Researcher: The target is PurS, a subunit of phosphoribosylformylglycinamidine synthase from Synechococcus: MPRFHARVLVSLRPSVLDPAGEATRAASSRLGVEGVNRLRIGKAVELEIEAADADTARSRVELLSDRLLANPVIENWEMELSEIPANGTGQSA

The starting design is a 67-residue minibinder: SEIERAFERFLGGLSEDELRRLRRHYSDEYFEEALEQAEELAEEDEDAFEYALSYYFDAFRWAIRNF

In silico complex, binder last:
């Protein structure tokens, strides 16, 4: 069964306040880091999944993203998917 | 409103030191914006507003602990 690696980035909708991001921005200014005008915090979720093909893997990760990984009222998500190379490559003709 | 009471309970549960730490990061206006946004979200989705409100309070607590 093919294996896939997915990275799902979950972030707040731009219009939603990000109190953790604002606290971090304020703290960065106190450290002397200049020029940080906007700071937003999100989650990176990485997973591995077995599926017959990439379309199936994508659909399953999309379902996870919509139902479990993100709250659709306040968060967006985006995803990257790649196939994990098979171990061992014994060949015979 | 129920949302106003939730904010009052959250702030009332903080010590004076915790309030001082919180106010280093957030103006009174920022709290007013958060309250207004929670009310807007409640109008959009009654079930989801409690999640958004909990998210705000968790973030406030995180700021107190870390900064």
């Amino acid at each position: 069964m093919p294996r896939f690696h997915a990275r799902v980035l979950v972030s707040l909708r731009p219009s939603v306040l990000d109190p953790a991001g604002e606290a971090t921005r304020a703290a960065s200014s106190r450290l002397g880091v200049e020029g940080v005008n906007r700071l937003r915090i999100g989650k990176a979720v990485e997973l591995e999944i077995e599926a017959a093909d990439a379309d199936t893997a994508r659909s399953r990760v999309e379902l996870l993203s919509d139902r479990l990984l993100a709250n659709p009222v306040i968060e967006n998500w985006e995803m990257e998917l790649s196939e994990i190379p098979a171990n061992g490559t014994g060949q015979s003709a | 409103s129920e949302i106003e009471r939730a904010f009052e309970r959250f702030l009332g549960g903080l010590s004076e030191d915790e309030l001082r730490r919180l106010r280093r990061h957030y103006s009174d206006e920022y709290f007013e914006e958060a309250l207004e946004q929670a009310e807007e979200l409640a109008e959009e989705d009654e079930d989801a507003f409690e999640y958004a409100l909990s998210y705000y309070f968790d973030a406030f607590r995180w700021a107190i602990r870390n900064f």

What is the site like?

Modeller: It is largely nonpolar. The target offers Leu12 and Ile41 on strands, a loop from Ser15 to Asp18, a helical face from Pro19 to Arg30, and a loop patch of Asn71, Val73 and Ile74. All structures here are predicted, and effects on binding are computed from them rather than measured.

Researcher: The first trial changes the binder's tyrosine 26 to leucine, tyrosine 51 to serine, tyrosine 55 to phenylalanine and arginine 65 to aspartate. What do the originals touch?

Modeller: Tyr26, in a loop, meets target Pro19 and Glu22 and hydrogen-bonds to the Pro19 backbone. On helix 4, Tyr51 meets target Asn71 and Ile74, Tyr55 meets Leu12, and Arg65 has no lasting partner. The set is predicted to be helpful and becomes the baseline. Leu26 lies against target Glu22 and Ala23, Ser51 against Val73, and Phe55 against Leu12, Val16, Pro19 and Ile74. That broader nonpolar contact may contribute, though no mutation is isolated.

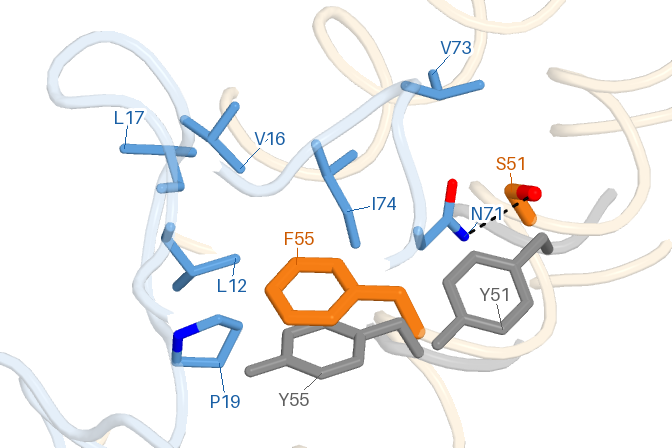
Tyrosine 55 to phenylalanine and tyrosine 51 to serine near target Leu12, Val16, Val73 and Ile74, with old side chains gray, new ones orange and target residues blue. The close-ups each come from a single predicted structure, whose polar contacts are dashed; the text counts only contacts that most of the models share.

Researcher: What about phenylalanine 55 to tyrosine with phenylalanine 60 to glutamate?

Modeller: Phe55 covers that nonpolar cluster, and Phe60, also on helix 4, rests on target Pro19. The calculation strongly disfavors the pair and yields no reliable complex. A charge against the proline ring is a plausible cause, but this trial cannot separate the two.

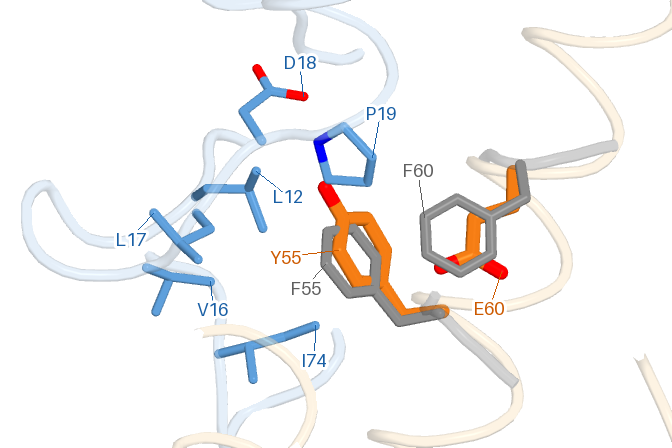
Phenylalanine 55 to tyrosine and phenylalanine 60 to glutamate, with target Leu12, Val16, Pro19 and Ile74.

Researcher: And aspartate 45 to histidine, tyrosine 56 to phenylalanine and tryptophan 62 to phenylalanine?

Modeller: The loop residue Asp45 has no regular contact. On helix 4, Tyr56 touches target Pro19, and Trp62 touches target Ala20 and Ile41. These mutations are predicted to boost binding, so they are kept. Both phenylalanines retain those partners, while His45 reaches target Val73 and the binder's Leu26 adds Pro19. Less polar rings may suit these surfaces.

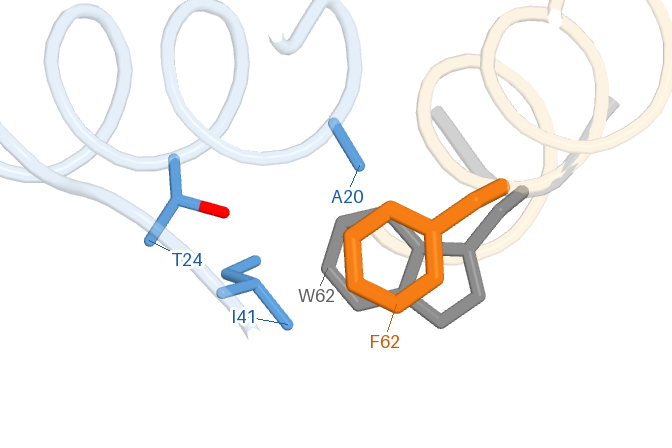
Tryptophan 62 to phenylalanine, with target Ala20, Thr24 and Ile41.

Researcher: How do leucine 26 to isoleucine and phenylalanine 55 to valine fare?

Modeller: Leu26 sits against target Pro19 and Glu22, and Phe55 spans its cluster. The pair is predicted to diminish binding and is dropped. Ile26 keeps its partners and adds target Ala23, but Val55 reaches only Asn71 and Ile74. Valine is probably too short to bridge the cluster.

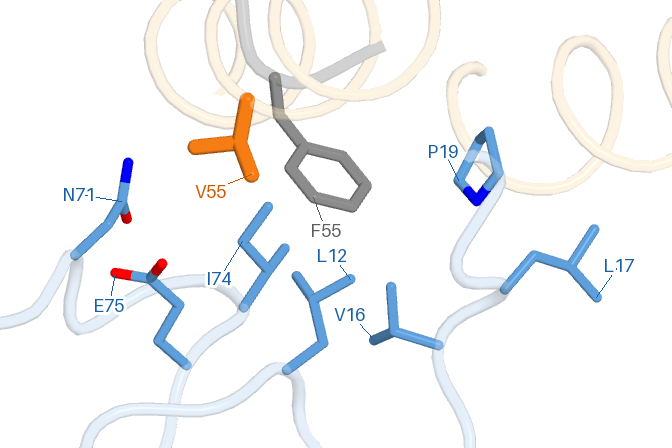
Phenylalanine 55 to valine, with target Leu12, Val16, Pro19, Asn71 and Ile74.

Researcher: On helix 3, what happens with tyrosine 30 to histidine and leucine 41 to phenylalanine?

Modeller: Tyr30 covers target Leu17, Pro19 and Glu22 and hydrogen-bonds to the Asp18 backbone. Leu41 touches target Val73. The calculation disfavors this trial. His30 loses Pro19 and the hydrogen bond, which may outweigh Phe41 spreading onto target Val16 and Ile74.

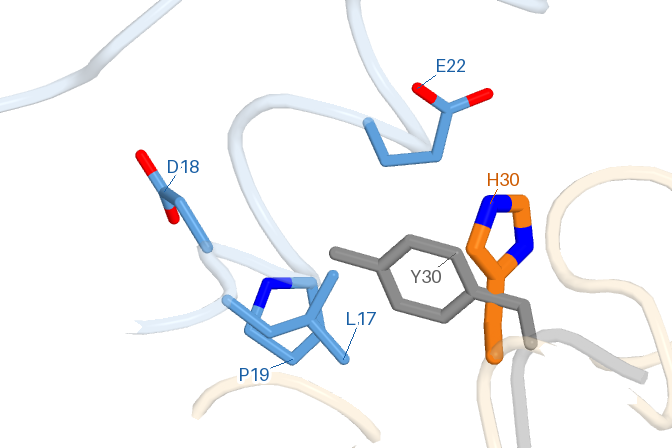
Tyrosine 30 to histidine, with target Leu17, Asp18, Pro19 and Glu22.

Researcher: Suppose we change leucine 41 to isoleucine and alanine 59 to glycine.

Modeller: Leu41 still rests on target Val73, and Ala59, on helix 4, on Pro19. The mutations are predicted to be helpful and join the baseline. Yet the binder's Ile41 only grazes target Val73 and Ile74, and Gly59 only grazes Pro19 and Ala20. The contacts do not explain the gain.

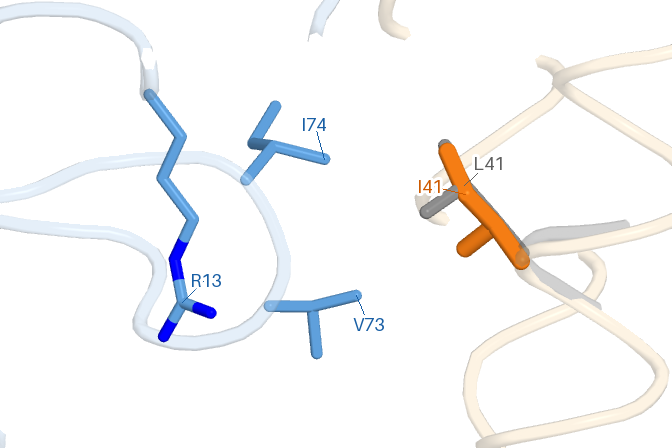
Leucine 41 to isoleucine, with target Val73 and Ile74.

Researcher: What of leucine 26 to arginine with phenylalanine 62 to alanine?

Modeller: Here Leu26 touches target Glu22, and Phe62 touches Ala20. Binding is predicted to diminish sharply. Arg26 finds no stable partner despite the nearby glutamate, and the binder's His25 loses target Ala23 and Arg30. Ala62 still meets Ala20, but with far less surface to offer. Either loss of nonpolar bulk could matter.

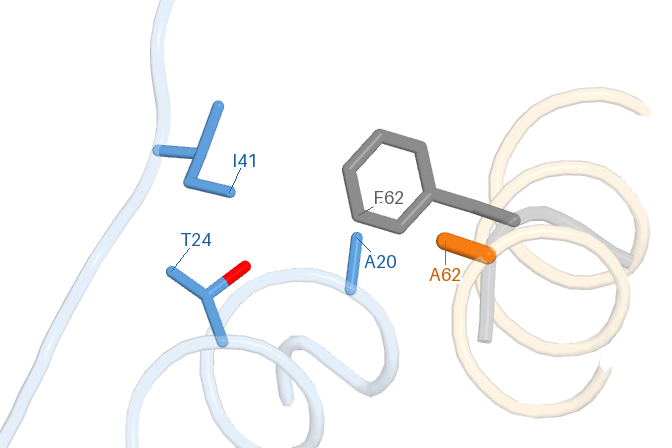
Phenylalanine 62 to alanine, with target Ala20, Thr24 and Ile41.

Researcher: And alanine 34 to tyrosine with phenylalanine 67 to leucine?

Modeller: Ala34, on helix 3, just brushes target Leu17. The terminal Phe67 lies across target Ala23, Thr24 and Ala27. This pair is predicted to be very harmful. Leu67 keeps those partners and Tyr34 meets target Leu17 and Pro19, but the binder's Phe55 and Phe56 both lose Pro19. The added ring may crowd them out.

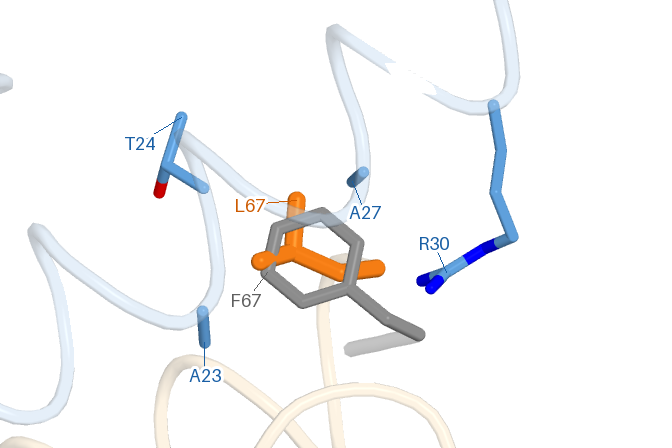
Phenylalanine 67 to leucine, with target Ala23, Thr24 and Ala27.

Researcher: How about glutamate 33 to phenylalanine and phenylalanine 56 to isoleucine?

Modeller: Glu33, on helix 3, skims target Leu17, while Phe56 presses on Pro19. The calculation disfavors the change. Phe33 gets no better hold, Ile56 scarcely reaches Pro19, and the binder's Phe55 loses it too. Flat rings seem to cover this proline better than a branched chain does.

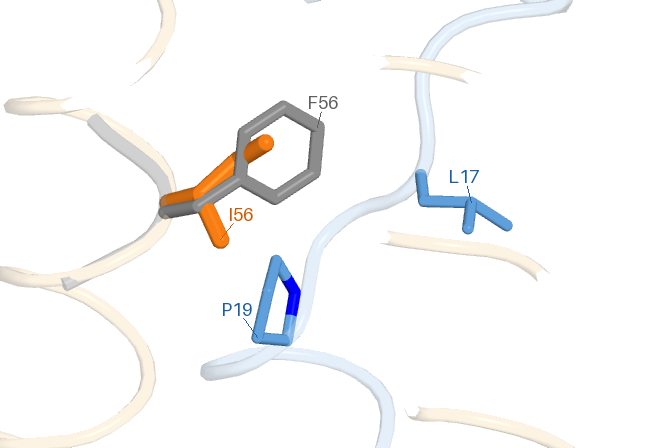
Phenylalanine 56 to isoleucine, with target Leu17 and Pro19.

Researcher: What follows from histidine 25 to valine and alanine 42 to valine?

Modeller: His25, on helix 2, touches target Ala23, Ala26 and Arg30, hydrogen-bonding to the arginine. Ala42, on helix 3, has no steady partner. The pair is predicted to boost binding and is carried forward. Val25 gives up Arg30 and sits on target Ala23, Ala26 and Ala27, while Val42 adds no contact. A compact nonpolar group may suit this alanine-rich face.

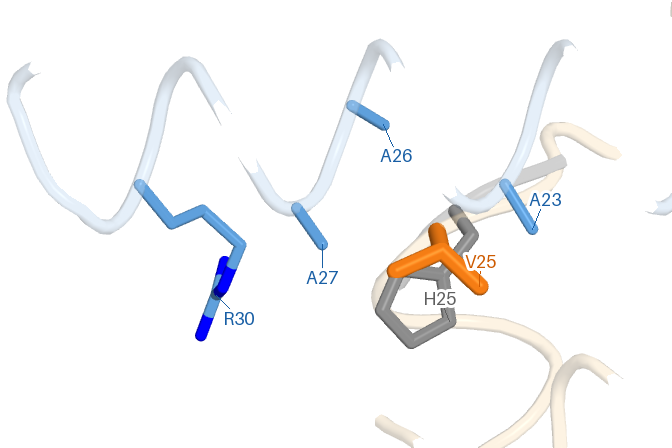
Histidine 25 to valine, with target Ala23, Ala26, Ala27 and Arg30.

Researcher: And the binder's aspartate 17 to arginine with alanine 52 to valine?

Modeller: Neither Asp17, on helix 2, nor Ala52, on helix 4, consistently touches the target. The calculation favors the trial, making it the baseline. The new residues lack contacts too, so any effect is presumably indirect. The binder's Ile41 settles on target Ile74, and Ser51 recovers a hydrogen bond to target Asn71 that was lost in the previous trial.

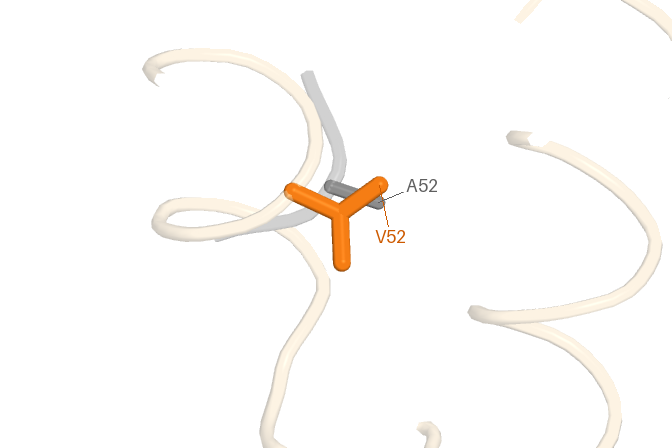
Alanine 52 to valine, with no target residue near enough to draw.

Researcher: What about glutamate 33 to arginine and glutamine 37 to asparagine?

Modeller: Glu33 skims target Leu17. Gln37, on helix 3, hydrogen-bonds to the backbone of target Ser15 and Leu17 and leans on Val16 and Leu17. The mutations are predicted to be harmless but bring no gain, so the baseline stays. Arg33 remains marginal. Asn37 keeps both hydrogen bonds, and the binder's Ile41 takes over Val16, perhaps compensating for the shorter amide.

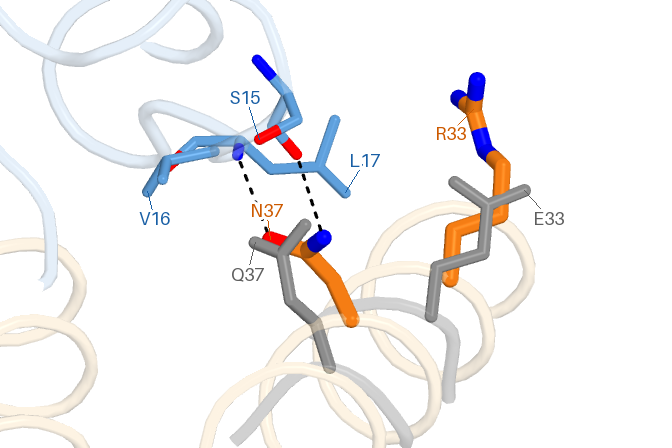
Glutamine 37 to asparagine and glutamate 33 to arginine, with target Ser15, Val16 and Leu17.

Researcher: And glutamine 37 to asparagine with leucine 11 to phenylalanine and leucine 35 to alanine?

Modeller: Gln37 holds that same loop, whereas Leu11, on helix 1, and Leu35, on helix 3, have no lasting target contact. Predicted binding is about unchanged, and nothing is kept. Phe11 and Ala35 stay uninvolved, and Asn37 again makes both hydrogen bonds, suggesting either amide serves.

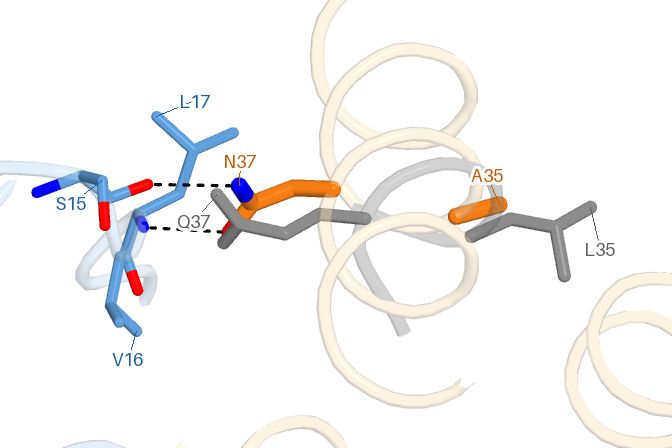
Glutamine 37 to asparagine and leucine 35 to alanine, with target Ser15, Val16 and Leu17.

Researcher: Take glutamine 37 to leucine, phenylalanine 55 to leucine and phenylalanine 62 to tyrosine.

Modeller: Gln37 bonds to the loop backbone, Phe55 spans its cluster, and Phe62 meets target Ala20 and Ile41. The combination is predicted to be harmful. Tyr62 keeps its partners, but Leu37 has no amide for the hydrogen bonds, and Leu55 loses target Val16 and Pro19. Both losses are plausible causes.

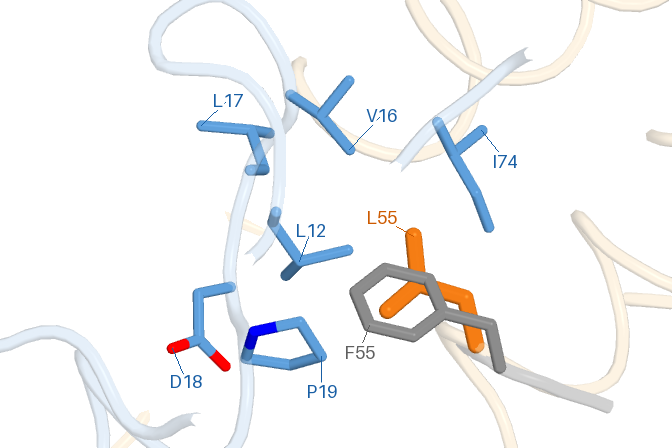
Phenylalanine 55 to leucine, with target Leu12, Val16, Pro19 and Ile74.

Researcher: What about arginine 24 to isoleucine, alanine 34 to glutamine, phenylalanine 62 to isoleucine and phenylalanine 67 to arginine?

Modeller: Arg24, on helix 2, lies against target Arg30 despite their like charges. Ala34 brushes target Leu17, Phe62 meets Ala20 and Ile41, and Phe67 covers Ala23, Thr24 and Ala27. The set is heavily disfavored by the calculation, and no dependable complex emerges. Losing two rings and putting a charge on a mostly nonpolar face could be responsible.

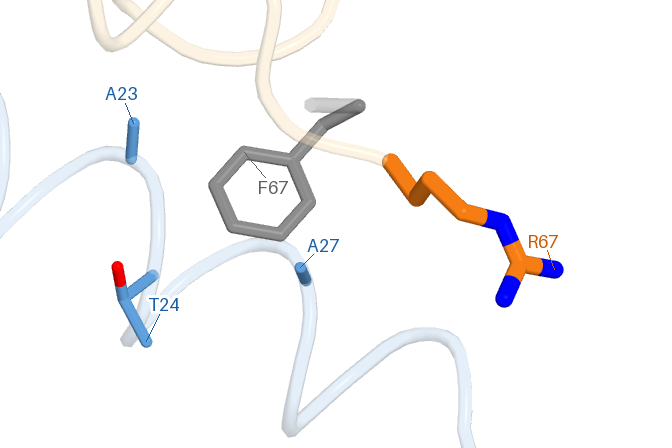
Phenylalanine 67 to arginine, with target Ala23, Thr24 and Ala27.

Researcher: And isoleucine 3 to valine, leucine 35 to alanine and phenylalanine 55 to tyrosine?

Modeller: Ile3, on helix 1, and Leu35 have no regular target partners, while Phe55 spans its cluster. The trial is predicted to be neutral and is not adopted. Val3 and Ala35 add no contacts. Tyr55 keeps the whole cluster and hydrogen-bonds to the backbone of target Leu17. Since tyrosine fits here, Glu60 is the likelier cause of the second trial's large predicted loss.

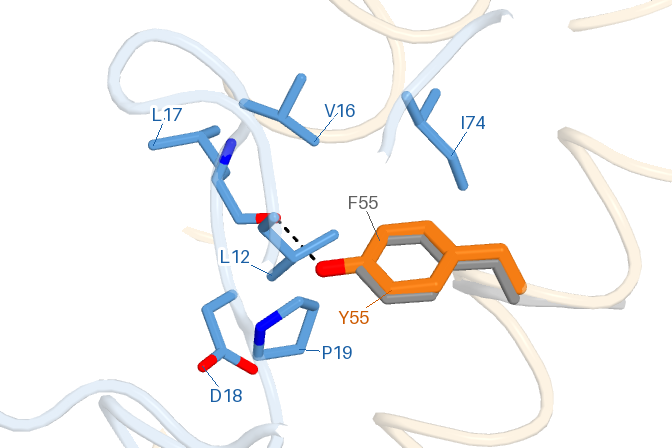
Phenylalanine 55 to tyrosine, with target Leu12, Val16, Leu17, Pro19 and Ile74.

Researcher: Which design comes out best?

Modeller: The baseline reached with aspartate 17 to arginine and alanine 52 to valine, which carries all the mutations kept earlier. It is strongly favored over the start, with a confidently predicted interface: SEIERAFERFLGGLSERELRRLRRVLSDEYFEEALEQAEEIVEEHEDAFESVLSFFFDGFRFAIDNF

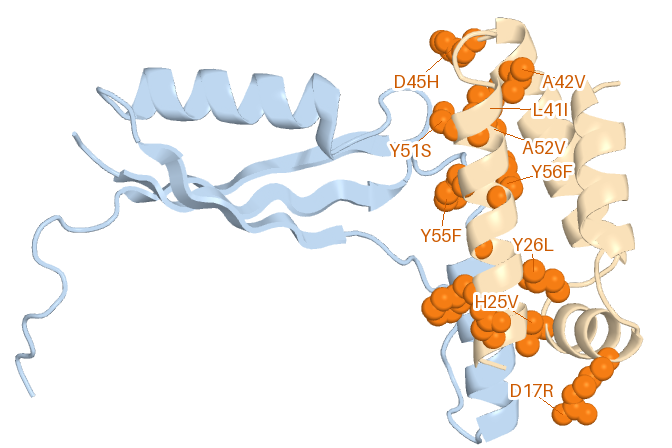
The final complex, with the target pale blue, the binder pale orange and side chains differing from the start as orange spheres.

Researcher: So what does this target want from a binder?

Modeller: The predictions favor aromatic cover around target Pro19, from the binder's Tyr30, Phe56 and Phe60, with phenylalanine or tyrosine at 55 also bridging target Leu12, Val16 and Ile74. They favor an amide at binder position 37, which, like Tyr30, bonds to the target's loop backbone. Along the target helix, they favor nonpolar Val25 and Leu26 and rings at 62 and 67. The binder's Ile41, His45, Ala48 and Ser51 meet the patch around target Val73.

Since mutations come in groups, the warnings are inferences. The predictions argue against charges at binder positions 26, 60 and 67, bulk at 34, aliphatic replacements for the interface rings, and losing the backbone hydrogen bonds from 30 and 37.